Researcher: The target is a GTP-binding protein from a Rhodospirillaceae bacterium, possibly a single domain of it: MGTHHDLAQDFPELKDDIHAMKMADAHFRRLAEEYEAVCKELHRAQDGAGVMDDAHAEELKKQRVTLKDDLFAMLRLHQAAQQKAAV

The starting binder is a nanobody: QVQLQESGGGLVQTGGSLRLSCKASGRTDGILAMVWSRQAPGKQREFVAGILWSSGSTYYSGSVKGRFTVSRDNAKETVYLQMNDLKPEDSAVYYCAAYQIILGRYNPDFPIYWGRGTQVTVSS

A model of the two together, with the target as the first chain:
């Protein structure tokens, strides 16, 4: 069971674009790493490896949603700018 | 849901400039990005420029990069498209659109809400 939550698993049709953007765009890579880190922290709390108060868990869940939405919007805008299918 | 109103279109000579505005009203929460698209007669609508709502990062099609600038005012209710060095091939109806998440859904083709469009005509 992987502890990593890969962005490509959330958006499988965008797998190649995600890889390309991680290689080409440092800002995208940083946000993708932040997303993975938040997912790991929430997963550890779910597994009972640590105690996390409700307020902190809710903050991380909000961050996870925000990061995922931003990453997806960046991917779509990037594809549109390169005149790919999302045009 | 969000309502969008474009303005600023018109007739301009080649090499000229125009500034388009798009005012967002109604329900503006959940906006992920604002985009400008355009459609010339007999052609498919094409992406022109976009701005990510959270960070303000901007994206441009290759045909307008370096000539057009998308921006957002501090109140986050209006998005602009500054168009410089206009060419006849830039003539089109320009549409503002919002990529907006409703009810927390993830959809690869985000619900898109379009404005009415504003005509830009660039004369030779």

Where does it sit?

Modeller: On a mostly helical surface. Numbering each chain sequentially, the target offers acidic D69 and D70 beside nonpolar F72, A73, M74 and L77, and all the binder's CDR loops touch the site. Every structure and outcome here is computed from a predicted interface, not measured.

Researcher: Does the change Y106->E, in CDR3, favour binding or disfavour it?

Modeller: Neither, the prediction suggests. Tyrosine rests against target F11, K68 and D69, while glutamate only grazes target V65. Binder F110 gains contact with target D69, which may compensate. The starting sequence remains the working design.

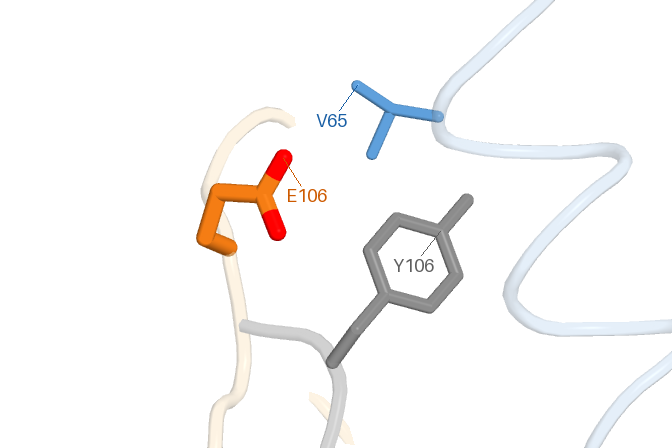
Y106->E near target V65, with the old side chain gray, the new one orange and the target's residues blue. The close-ups each come from a single predicted structure, whose polar contacts are dashed; only those that persist from model to model count as bonds in the text.

Researcher: Does N107->D, next door, leave binding intact?

Modeller: No, it is predicted to impair binding. Asparagine only brushes target F72, and the candidate cannot be placed reliably, so the contacts don't explain the loss.

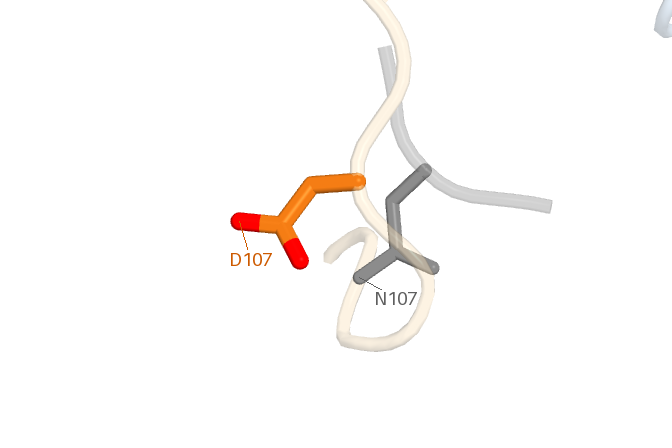
N107->D, with no target residue close enough to draw.

Researcher: With L32->W + Y106->L, in CDR1 and CDR3, is binding tightened or loosened?

Modeller: Greatly loosened, by the look of the prediction. Originally both residues lie against target D69, and the tyrosine also meets target F11 and K68. Afterwards the binder's position is uncertain. Tryptophan may crowd the helix, but neither change can be blamed alone.

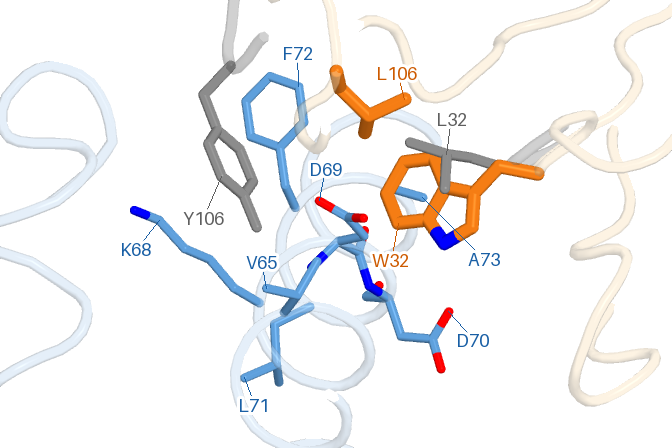
L32->W + Y106->L among target K68, D69, D70 and F72.

Researcher: Does P108->V, in CDR3, favour binding or disfavour it?

Modeller: Seemingly neither, as modelled, so it isn't kept. Valine preserves the contact with target F72 and the backbone hydrogen bond to target R76, trading target E13 for F11. The binder shifts: its F110 leaves target F72, while its L32, V35 and Y99 gain contacts. Another small nonpolar residue appears tolerable here.

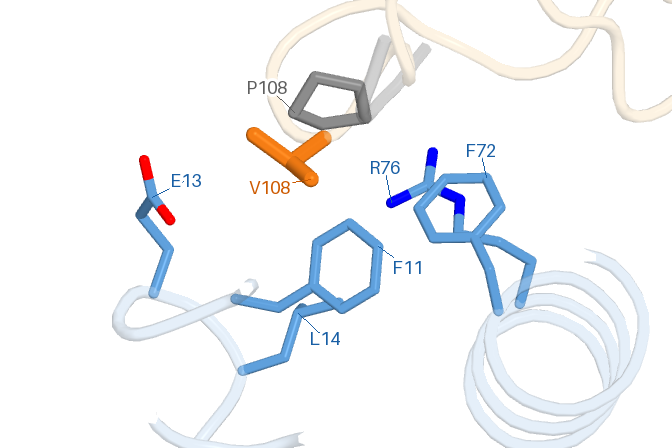
P108->V beside target F11, E13, F72 and R76.

Researcher: Does binding survive L52->R + P108->E, in CDR2 and CDR3?

Modeller: It is predicted to suffer badly. Leucine covers target A73 and M74, and proline meets target E13, F72 and R76. The candidate has no dependable placement. Putting charges against nonpolar surface is probably costly, though the changes can't be separated.

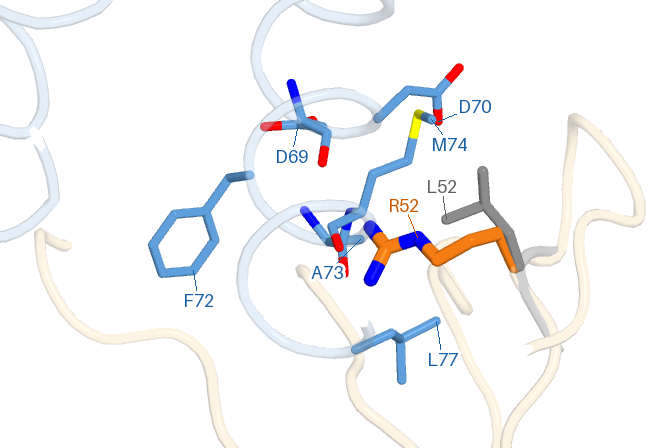
L52->R near target D70, A73, M74 and L77.

Researcher: With A33->D + G50->I, in CDR1 and CDR2, is binding tightened or loosened?

Modeller: Much loosened, according to the model. Alanine sits against target L77, which glycine just reaches, and no clear arrangement emerges for their replacements. A buried carboxylate or crowding by isoleucine could be responsible.

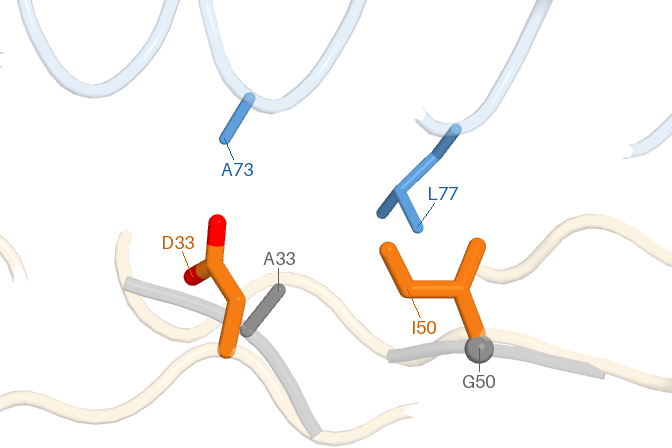
A33->D + G50->I beside target A73 and L77.

Researcher: Is Y59->M, in CDR2, favourable or unfavourable for binding?

Modeller: Unfavourable, in the prediction. Tyrosine lies on target L77, whereas methionine's contacts are uncertain. A flexible chain may replace a flat ring poorly. The working design is still the starting one.

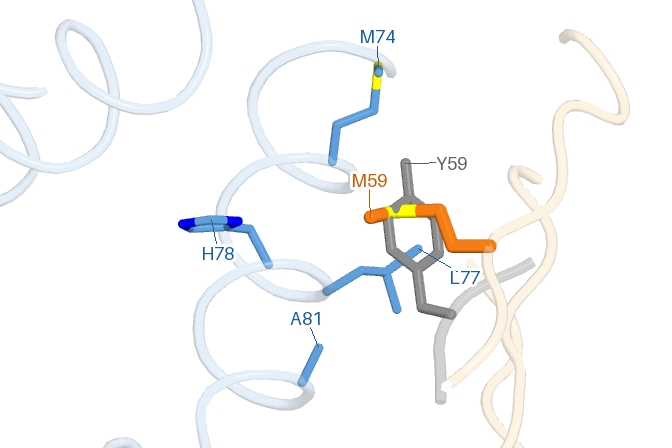
Y59->M near target M74, L77, H78 and A81.

Researcher: Does A33->Y + Y106->W leave binding intact?

Modeller: Yes, and it improves predicted binding, so this becomes the working design. Where alanine reaches only target L77, tyrosine spans A73, R76 and L77. Binder Y99 also gains target F72. Tryptophan gives up the old contacts with target F11, K68 and D69 and finds no lasting partner here. That suggests the broader coverage at position 33 helps, but no candidate isolates it.

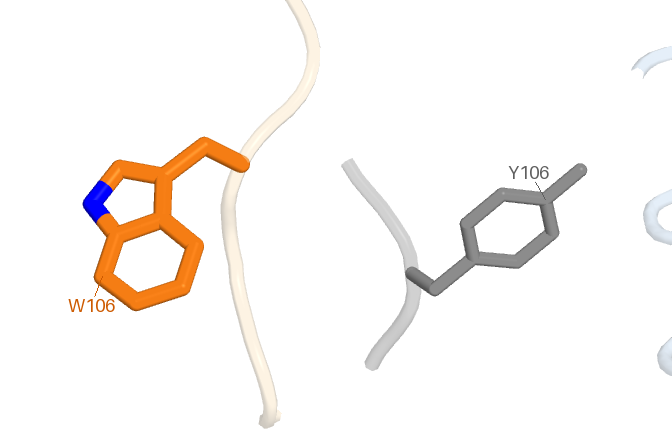
Y106->W, with no target residue near enough to show.

Researcher: With D109->E, in CDR3, is binding tightened or loosened?

Modeller: Sharply loosened, as computed, although the charge is unchanged. Aspartate hardly touches target R76, and the glutamate candidate has no trustworthy pose. The contacts don't account for this; perhaps the shorter side chain supports the loop's shape.

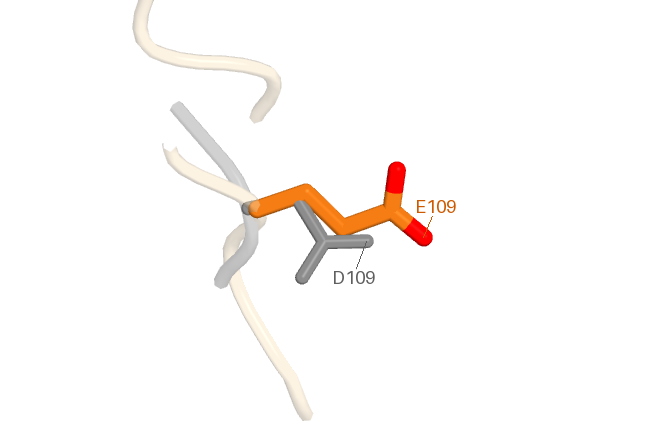
D109->E, with no target residue within drawing distance.

Researcher: Does Y59->T favour binding or disfavour it?

Modeller: It strongly disfavours predicted binding. In the working design, tyrosine leans on target L77 and H78; with threonine, the fit is unresolved. A short, branched side chain probably cannot cover that surface.

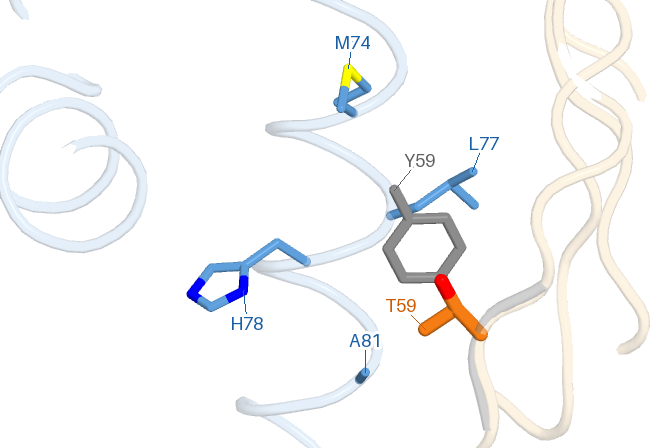
Y59->T near target M74, L77, H78 and A81.

Researcher: Does Y33->P + D109->S leave binding intact?

Modeller: No, modelled binding is severely impaired, and the new contacts are unclear. The candidate removes the ring lying across target A73, R76 and L77, and the aspartate that skims R76. Proline also restricts the backbone, so either loop might be disturbed.

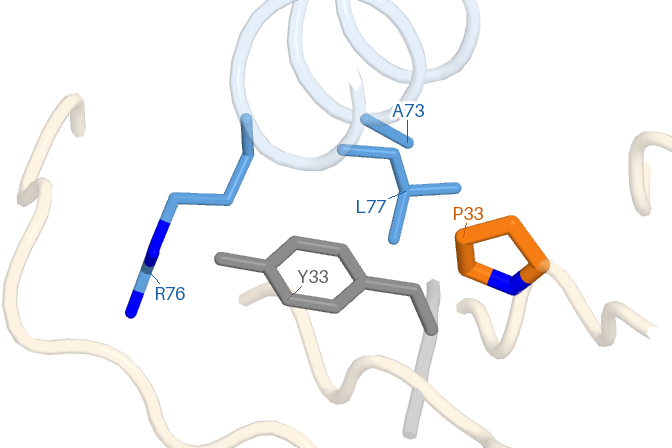
Y33->P beside target A73, R76 and L77.

Researcher: With L52->K, is binding tighter or looser?

Modeller: Far looser, the model suggests. Leucine rests on target A73 and M74, while lysine yields no convincing placement. This change stands alone, strengthening the inference that this nonpolar patch is a poor home for positive charge.

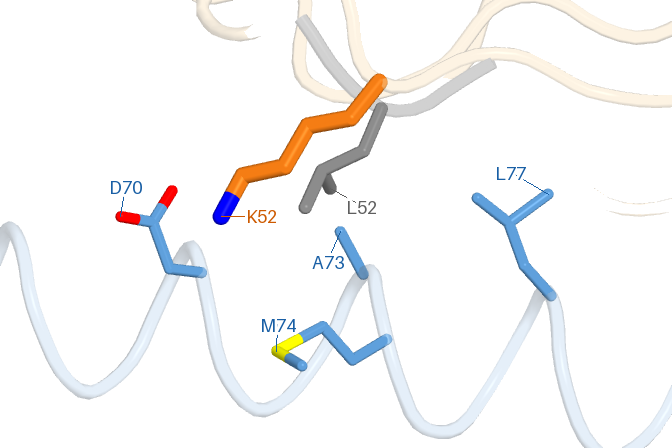
L52->K near target D70, A73, M74 and L77.

Researcher: Does I101->Y + F110->Y, both in CDR3, favour binding or disfavour it?

Modeller: Disfavours it, by prediction. Isoleucine touches target D69, but its replacement holds no stable contact. Position 110, previously without a steady partner, reaches target F72, while binder Y99 loses it. The new contact may not repay those lost, and the candidate is dropped.

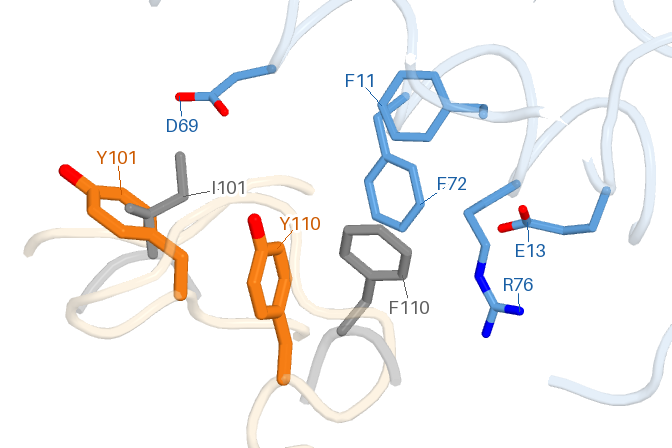
I101->Y + F110->Y with target F11, D69, F72 and R76.

Researcher: Does I101->R leave binding intact?

Modeller: Yes, and predicted binding improves greatly. Arginine keeps isoleucine's contact with target D69 and adds salt bridges to both D69 and D70. Its broad, positive tip seems well matched to these adjacent acids. Binder L32, F47 and S55 gain target D70, L77 and H27 respectively, while binder Y33, L52 and Y99 lose target R76, A73 and F72. This becomes the working design.

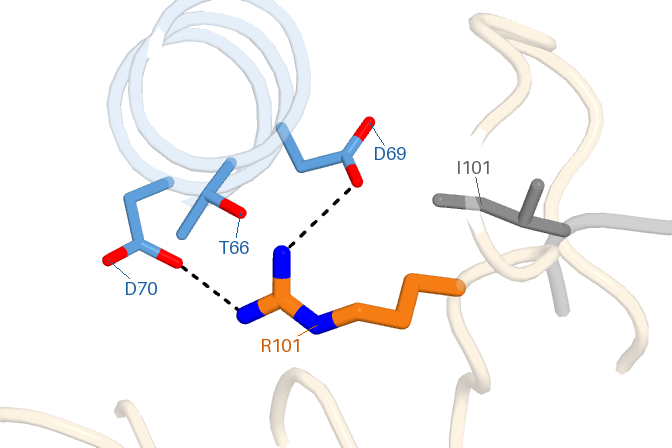
I101->R beside target T66, D69 and D70.

Researcher: With W106->Y, restoring the original residue, is binding tightened or loosened?

Modeller: Loosened, going by the model. In the current working design, tryptophan nestles against target F11, K68, D69 and F72, whereas tyrosine merely grazes K68. Binder L32, R101 and F110 also lose packing against the target's acidic pair. The larger ring system appears to matter in this setting, and it stays.

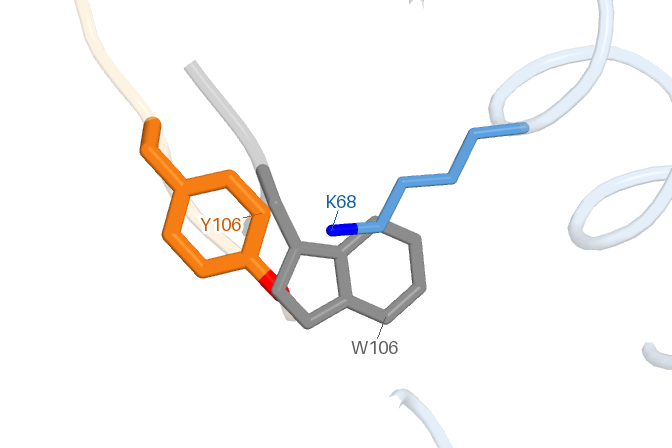
W106->Y near target K68.

Researcher: Does R101->K + W106->E favour binding or disfavour it?

Modeller: It is expected to disfavour it. Lysine keeps the salt bridge to target D69 but not D70, and glutamate holds none of tryptophan's contacts. Packing also reshuffles around target A73, R76 and L77. Either change could contribute to the decline.

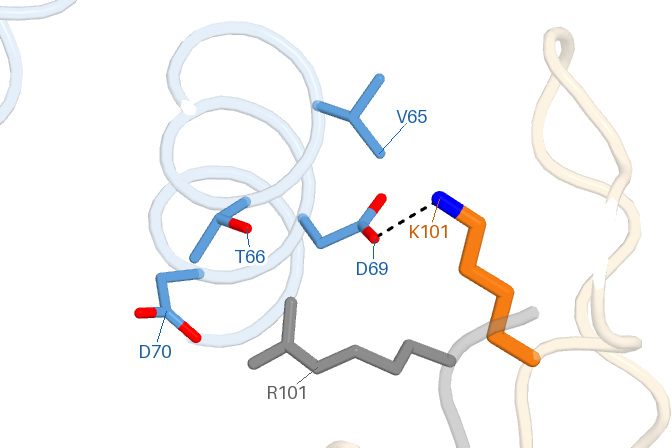
R101->K beside target V65, T66, D69 and D70.

Researcher: Does Y59->F + R101->F leave binding intact?

Modeller: No, computed binding is much weaker. At position 59, phenylalanine keeps target L77 and H78 and adds M21 and M74. At 101, it still touches target D69 but cannot form salt bridges. Their loss is the likelier cause, though removing the tyrosine hydroxyl isn't tested alone.

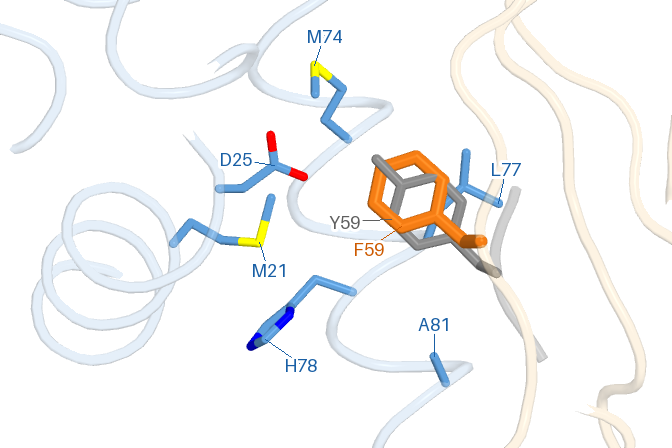
Y59->F among target M21, M74, L77 and H78.

Researcher: With W106->D, is binding tightened or loosened?

Modeller: Loosened, it appears from the prediction. Aspartate makes no sustained contact where tryptophan covers target F11, K68, D69 and F72. Binder L32, S55 and Y59 also lose target D70, H27 and H78. A small acid probably lacks the reach, and target D69 may repel it.

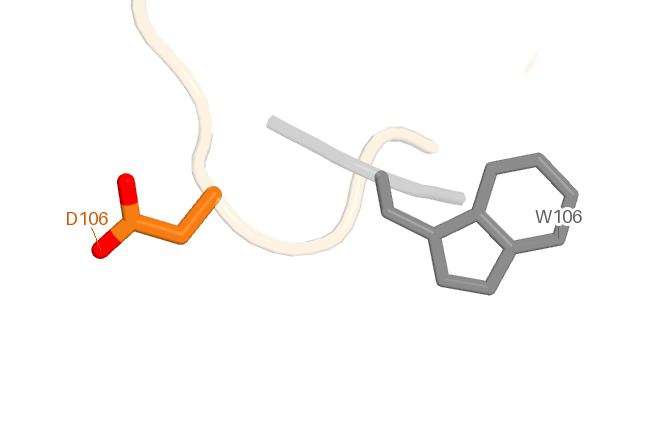
W106->D, with no target residue close enough to appear.

Researcher: Which design comes out best overall?

Modeller: The one carrying A33->Y + I101->R + Y106->W. Its interface is modelled with confidence, and it is predicted to bind far better than the start: QVQLQESGGGLVQTGGSLRLSCKASGRTDGILYMVWSRQAPGKQREFVAGILWSSGSTYYSGSVKGRFTVSRDNAKETVYLQMNDLKPEDSAVYYCAAYQRILGRWNPDFPIYWGRGTQVTVSS

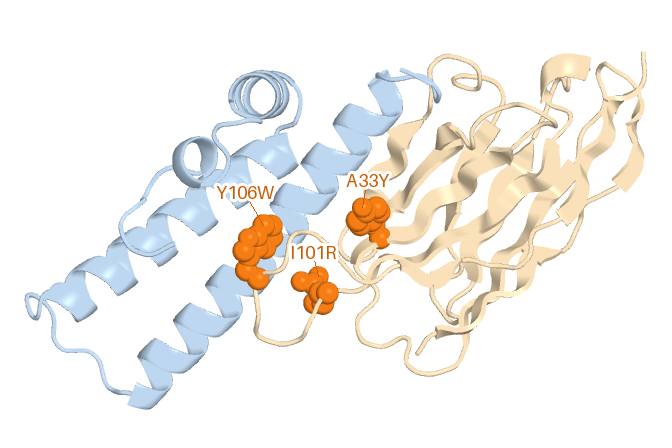
The whole final complex, with the target pale blue, the binder pale orange and the side chains from A33->Y + I101->R + Y106->W as orange spheres.

Researcher: What does this target want from a binder?

Modeller: The predictions favour a well-placed positive charge amid broad packing. On the binder, that means arginine at 101 facing target D69 and D70, and alongside it tryptophan at 106 against target F11, K68, D69 and F72. They also favour leucine at 52 on target M74 and tyrosine at 59 over target L77 and H78. Tyrosine at 33 probably helps by covering target A73 and L77.

They argue against positive charge at binder position 52, methionine or threonine at 59, and shrinking 106 once the arginine is present. Binder N107 and D109 are best kept too: despite scant target contact, even conservative changes there weaken predicted binding.